# Fitting a minibinder to a Burkholderia DUF600 protein

How can a small protein pair with an exposed strand, cover the greasy side chains beside it and still accommodate the charges scattered among them? This site on a DUF600 family protein from Burkholderia poses that problem for a 75-residue minibinder.

Target: MNDDATERVIEFAKHVIGYMQSTFPGWSEVYVRFDAPSDVQYGVRASYATAAGIELISTMQHRGLVDGVMHIGAQLRDALANDGKKFRVALFRADSRCSYRMDYEWNDHARWNITKLGGASGLPDGLEVLEPLD

Starting binder: MIKIEAEIQGKTYTLLFDPDDEDEAEAIGEDGEIDPNIEFRVYRDEDGNLIADVYIDDPDAETLKFRLDEDYNVL

The two are predicted to dock like this:
Amino acid sequence: MNDDATERVIEFAKHVIGYMQSTFPGWSEVYVRFDAPSDVQYGVRASYATAAGIELISTMQHRGLVDGVMHIGAQLRDALANDGKKFRVALFRADSRCSYRMDYEWNDHARWNITKLGGASGLPDGLEVLEPLD
Amino acid sequence: MIKIEAEIQGKTYTLLFDPDDEDEAEAIGEDGEIDPNIEFRVYRDEDGNLIADVYIDDPDAETLKFRLDEDYNVL
């Protein structure tokens, strides 16, 4: 990962973790999915864990979180562009001890969906195949 | 009044707004009814691009950002 991309991931982590610390007391883990089905369309979904379980983050009620994610995510996508190819989905995961990871999907723009519809948990789908936070 | 046709979570919406009155903005579903859970704003970013930000009052909904051309078509 080049220096510009590293700086964008650090900035992304500071934004999200800082928001969770100030806004969601008792949070233990946060999941932010930034997707780009095209070069001109972005989307954001997020959820977090507490002792009570997994909750989805209302993007309407938390516009400050989402707007920062959109801005930094777009910069990160440009920083990681290689020969005109850019990631389709970035999944950010962090815990309340400030450990974090960023994972990228370059082909499947539906990967790591975050939902509670259909009995889903609200965790990113397919999380079990990723390295655990630590 | 300006109309932006946008796909939001697999459904087609007409985002209807008045560029001279920020309070005149409605998201109309395929059934022709106003969806009160969708808010949006249209503005120019620092680079001069036309942008629509879409917020949905449903935690299970993805927020979206679209770039528009000068005729208000989603790019």

Every structure and effect described here is computed, with the predicted interface as the basis for judgment, and none is measured. Each variant is made from the baseline, the best design so far, and compared with it. Edited residues always belong to the binder, and the partners they contact belong to the target.

## Binder strands 5 and 6 and the loop between them

Q: Binder F66, on strand 6, rests against target Q41. What does F66Q do?

A: Predicted binding is weaker, and the variant has no reliable pose. The ring may provide a broad packing surface that a flexible amide cannot.

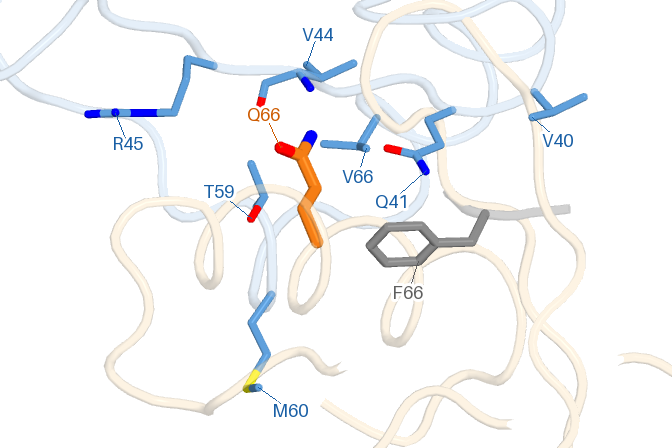
F66Q is overlaid on the baseline pose near target V40 and Q41, with the old side chain gray, the new one orange and target residues blue. These views use one predicted model apiece and draw its polar contacts as dashes; the text follows the consensus of the predictions, so the two can differ.

Q: I56, on strand 5, only grazes target T59 and M60. What follows from I56R?

A: The variant is expected to be a weaker binder, with uncertain placement. Contacts explain little, though a long, charged side chain may disturb the binder's own packing.

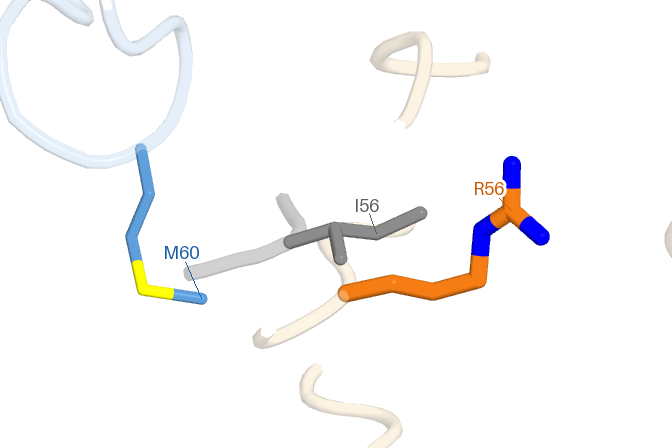
I56R is shown with target M60.

Q: In the loop, D57 lies against target M60, and P59 against target L56 and S58. How does D57V/P59F fare?

A: Predicted binding falls sharply, and no dependable pose emerges. Either edit could reshape the loop, one by removing a polar group and the other by removing proline's constraint.

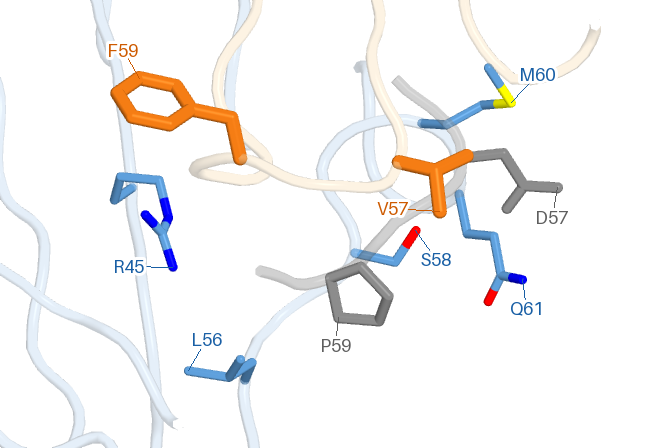
D57V/P59F is overlaid on the baseline pose near target L56, S58 and M60.

## Across from target Y42 and the helix

Q: Y55 touches target M60 and R63 and hydrogen-bonds to D67. K65 pairs its backbone with target Y42 and packs against Y42 and M70. What about Y55E/K65W?

A: This is expected to be a weaker binder, and its position is unresolved. An acid near target D67 or an oversized ring beside M70 could be responsible.

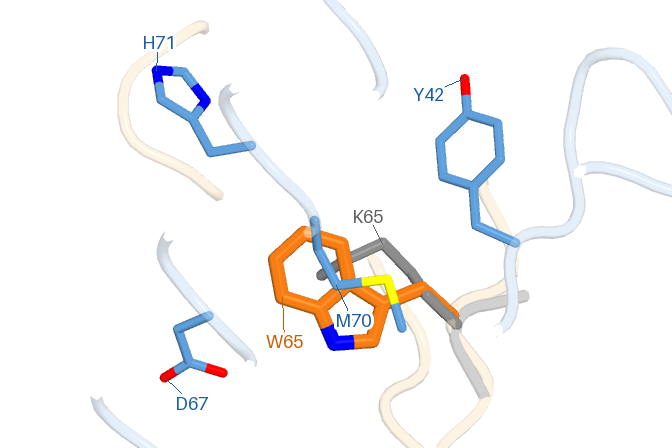
K65W is shown with target Y42, D67 and M70.

Q: What if the lysine against target Y42 and M70 changes alone, as K65Q?

A: Predicted binding is much stronger, and K65Q enters the baseline. Glutamine keeps the same contacts, while binder T63 gains a hydrogen bond to target T59 and binder P59 leaves target S58. A fairly long, neutral, polar side chain plausibly covers this patch without the cost of partly burying a charge.

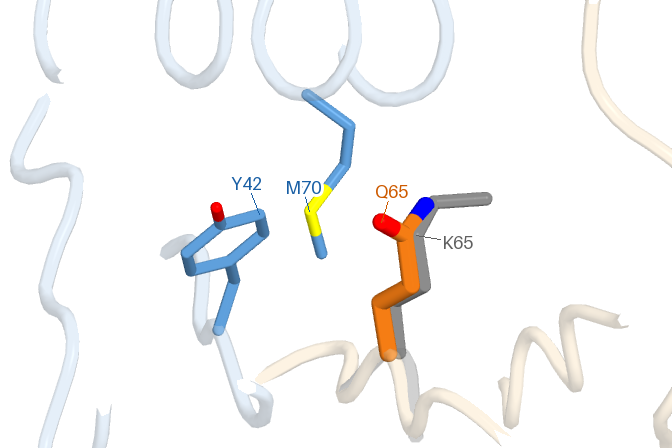
K65Q is shown with target Y42 and M70.

Q: E39, on strand 4, touches target M60 and forms a salt bridge with R63, while Q65 lies on target Y42 and M70. What does E39L/Q65N bring?

A: The pair is expected to be a much weaker binder. L39 still touches M60 but cannot form the salt bridge. N65 keeps its partners, although binder T63 loses its hydrogen bond to target T59. The missing charge or the shorter amide could each contribute.

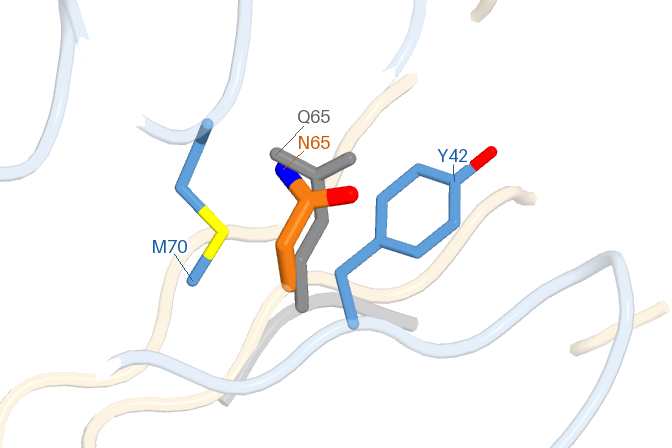
Q65N is shown with target Y42 and M70.

## In and around the binder's loops

Q: I56 now just brushes target M60. Does I56V matter?

A: Predicted binding is essentially unchanged, so the baseline stays. Valine makes the same faint contact and probably preserves the strand, being branched and hydrophobic like isoleucine.

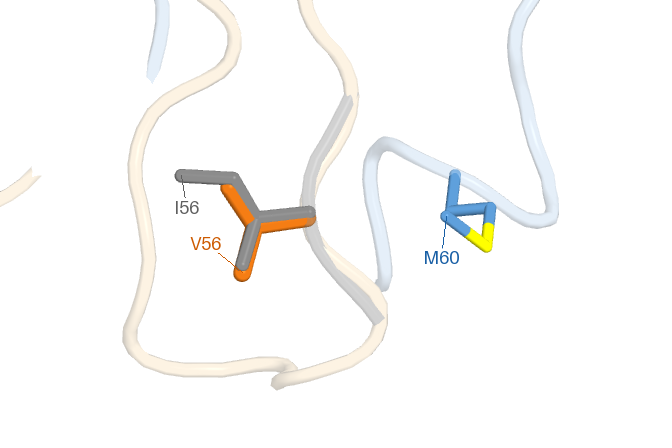
I56V is shown with target M60.

Q: D60 forms a salt bridge with target R45, hydrogen-bonds to T115 and the K116 backbone, and packs against L56, T115 and L117. What happens with D60S?

A: Predicted binding is far weaker, with no trustworthy pose. In this baseline, the loop seems to depend on the carboxylate as an anchor.

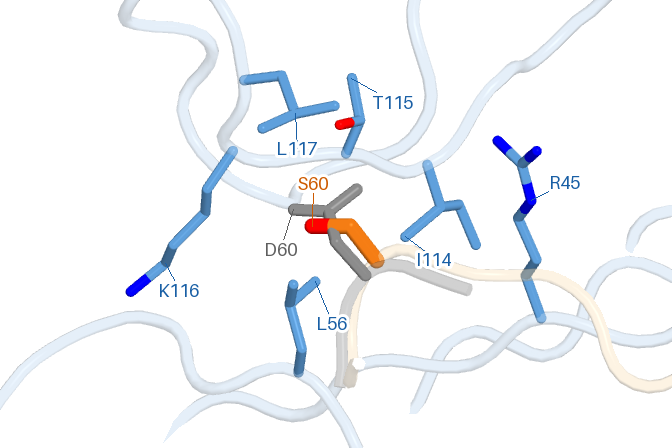
D60S is shown with target R45, T115, K116 and L117.

Q: Loop residue E46 scarcely reaches target H71, and V74, also in a loop, has no lasting target contact. What comes of E46Q/V74Q?

A: The variant is expected to be a far weaker binder and cannot be placed with confidence. The contacts do not explain this, though the binder's fold may be affected.

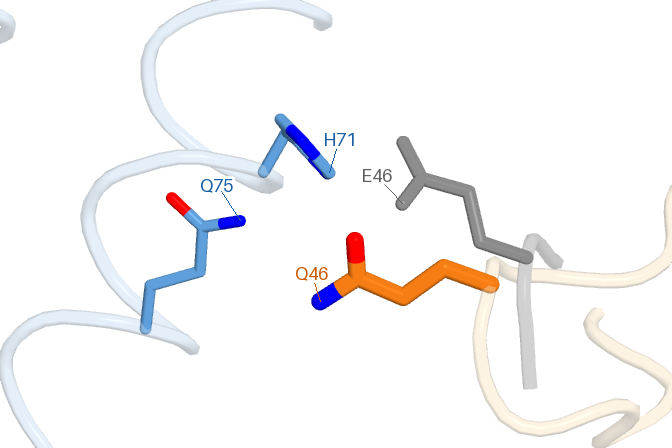
E46Q is overlaid on the baseline pose near target H71 and Q75.

Q: I56 skims target M60, and loop residue A61 skims target R45 and T59. How does I56V/A61P compare?

A: Predicted binding is stronger, and both edits are carried forward. P61 packs against target L56 and S58, and the V56 backbone hydrogen-bonds to target T59. Binder Y55 gains packing on target V66 and D67, while binder P59 and D60 release target L56. Since I56V alone made little difference, proline is the likelier cause, perhaps by stiffening the loop in a useful shape.

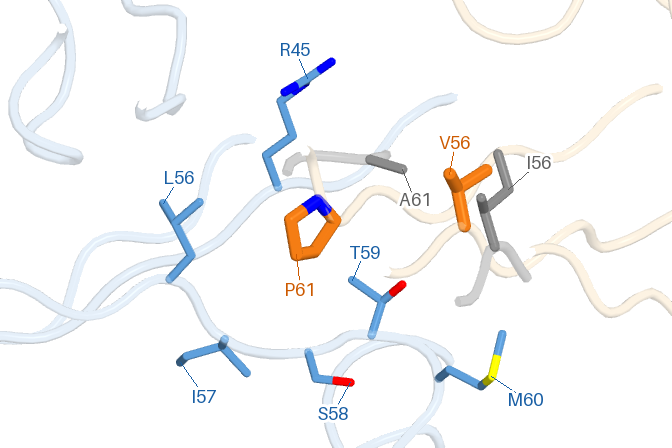
I56V/A61P is shown with target L56, S58, T59 and M60.

## Along the paired strands

Q: E39 bridges to target R63 and touches M60, and Q65 covers target Y42 and M70. What is the effect of E39K/Q65L?

A: Predicted binding becomes much weaker, and the pose is uncertain. Lysine would bring a positive charge toward R63, and leucine removes the amide. Their effects cannot be separated here.

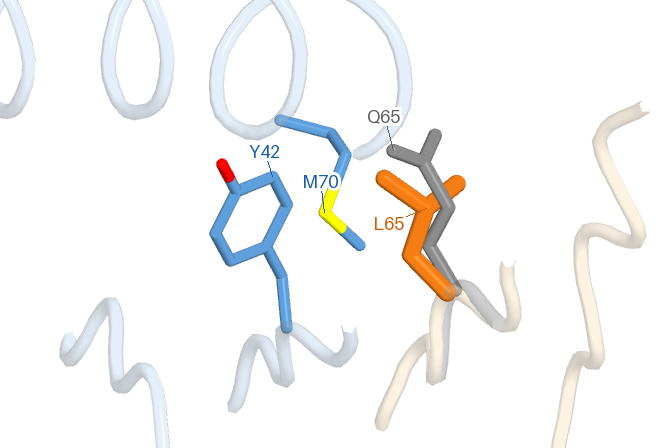
Q65L is overlaid on the baseline pose near target Y42 and M70.

Q: Loop residue N37 barely meets target M60. E62, on strand 6, sits near target D35, packs and forms a salt bridge with R45, and hydrogen-bonds through its backbone to T59. What does N37D/E62W do?

A: It is expected to be a weaker binder. D37 remains peripheral, and W62 keeps the packing and backbone bond. However, neither position 62 nor binder D60 now forms a salt bridge with target R45, which may outweigh any relief from repulsion by D35.

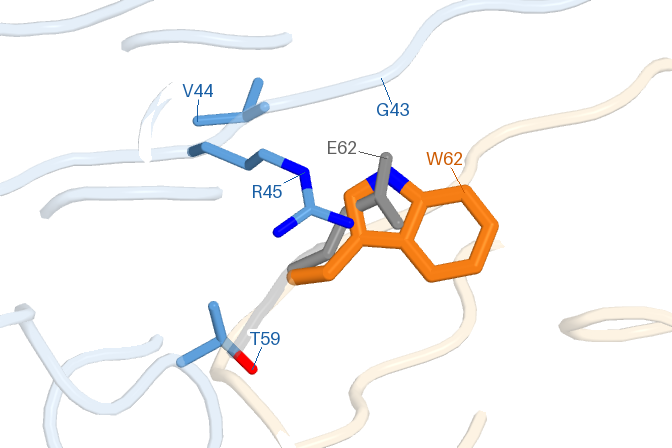
E62W is shown with target V44, R45 and T59.

Q: D60 bridges to target R45, hydrogen-bonds to T115 and touches L117. T63 pairs its backbone with target V44, hydrogen-bonds to T59 and packs against T59, V66 and M70. What about D60S/T63L?

A: This variant is expected to be a stronger binder and becomes the baseline. S60 hydrogen-bonds to R45 and T115 and still touches L117. L63 gives up T59 but keeps the strand pairing and lies against V66 and M70, a greasy surface that should suit leucine. Binder D57 gains hydrogen bonds to target T59. D60S alone lowered predicted binding earlier, so L63, the intervening P61 or both may compensate.

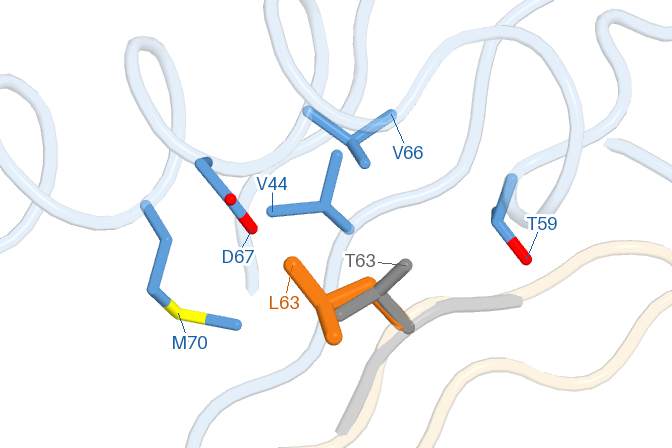
T63L is shown with target V44, T59, V66 and M70.

Q: P61 touches target L56, while L63 pairs with target V44 and covers V66 and M70. What follows from P61A/L63T?

A: Predicted binding is far weaker. A61 hardly reaches the target, T63 regains target T59 but leaves M70, and binder Y55 loses packing on target T59, V66 and D67. The result resembles the lone D60S variant, suggesting that S60 needs support from at least one of these neighbours.

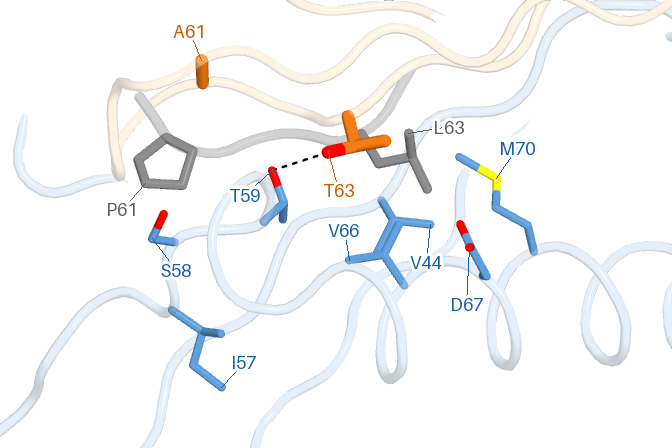
P61A/L63T is shown with target S58, T59, V66 and M70.

Q: E62 forms a salt bridge with target R45, and L63 sits on target V44, V66 and M70. How does E62P/L63Q fare?

A: A much weaker binder is expected, with no settled pose. Proline removes the charge and may distort the strand, while glutamine puts a polar group on a hydrophobic patch.

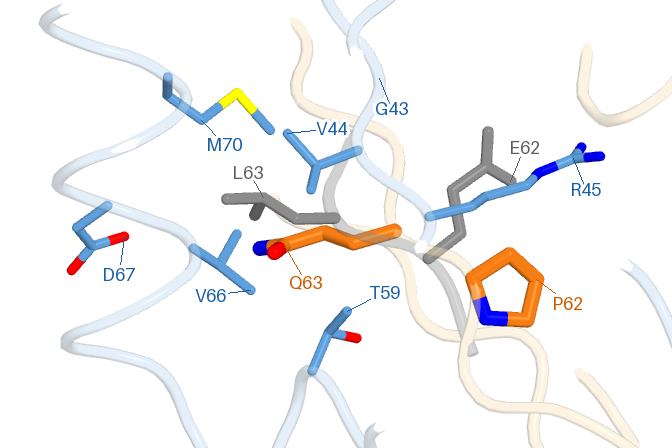
E62P/L63Q is shown with target V44, R45, V66 and M70.

## The face toward the target helix

Q: Y55 packs against target T59, R63, V66 and D67, and hydrogen-bonds to D67. What does Y55F change?

A: Predicted binding stays about level, and the baseline keeps tyrosine. F55 loses D67 but retains the other partners, suggesting that the ring matters more than the hydroxyl.

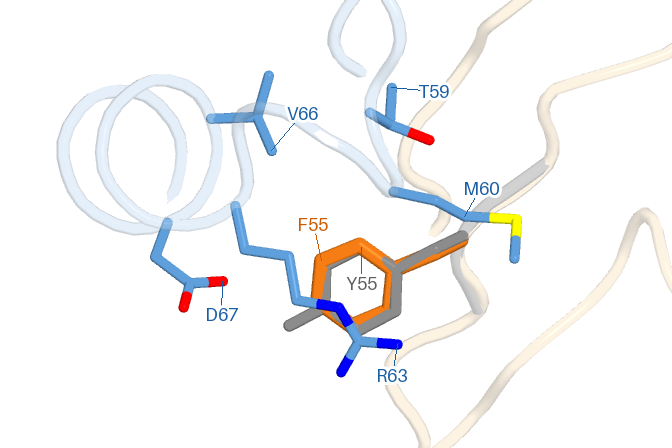
Y55F is shown with target T59, R63, V66 and D67.

Q: I38, on strand 4, grazes target M60, and Q65 rests on target Y42 and M70. What results from I38A/Q65L?

A: The variant is expected to be a far weaker binder. Both positions keep their contacts, though binder S60 loses its hydrogen bond to target R45. That explains little; alanine may loosen the binder's core, or leucine may fit less well than glutamine.

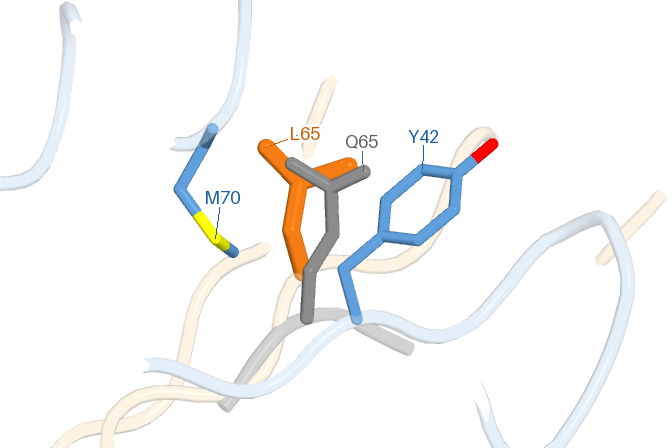
Q65L is shown with target Y42 and M70.

Q: Y55 spans target T59, R63, V66 and D67, while Q65 covers target Y42 and M70. What does Y55D/Q65V give?

A: Predicted binding is much weaker. D55 forms a salt bridge with target R63 and hydrogen bonds to T59 and the M60 backbone, but abandons V66 and D67. Binder E39 and R41 lose their salt bridges to target R63 and D67, respectively. V65 keeps its backbone pairing and M70 contact but no longer packs on Y42. The new polar contacts apparently cannot repay these losses.

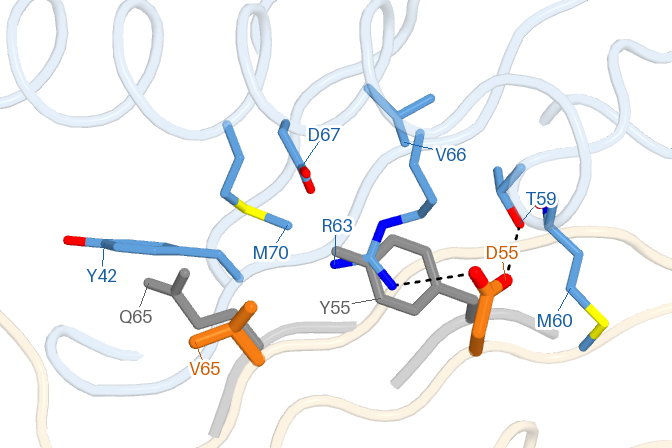
Y55D/Q65V is shown with target Y42, T59, R63, V66 and M70.

## The whole interface

The best design carries I56V/D60S/A61P/T63L/K65Q. It has a confidently modelled interface and is expected to be a much stronger binder than the start.

Final binder: MIKIEAEIQGKTYTLLFDPDDEDEAEAIGEDGEIDPNIEFRVYRDEDGNLIADVYVDDPSPELLQFRLDEDYNVL

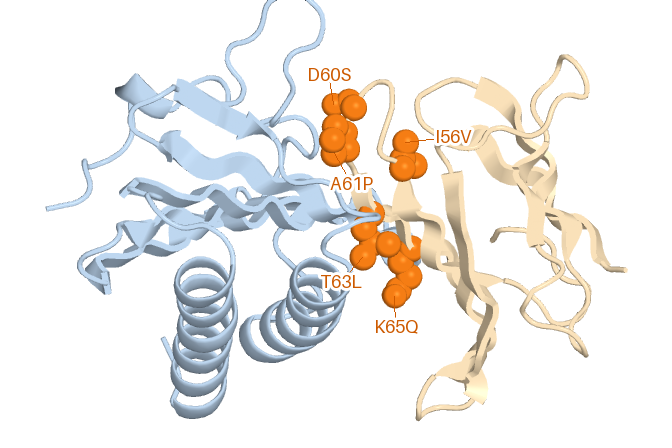
The final complex is shown with the target pale blue, the binder pale orange and the changed side chains as orange spheres.

The predictions favor a binder strand whose positions 63, 65 and 67 pair backbones with target V44, Y42 and V40. Along it, they favor leucine at 63 against target V66 and M70, glutamine at 65 over Y42 and M70, and phenylalanine at 66 against Q41. An aromatic ring at binder 55 covers the helix, with the hydroxyl optional.

In the binder's loop, the preferred arrangement has D57 hydrogen-bonding to target S58 and T59, proline at 61 against target L56, and a polar residue at 60 reaching target R45 and T115. Serine serves there only in the design that also has P61 and L63. Acids at binder 39 and 62 complement target R63 and R45, although neither was edited alone.

The predictions argue against lysine at 65, arginine at 56 and glutamine at 66. More tentatively, because the edits came in pairs, they disfavor acids at 55 and shorter or hydrophobic replacements for Q65. Residues that hardly touch the target also deserve care, since changing them can still lower predicted binding.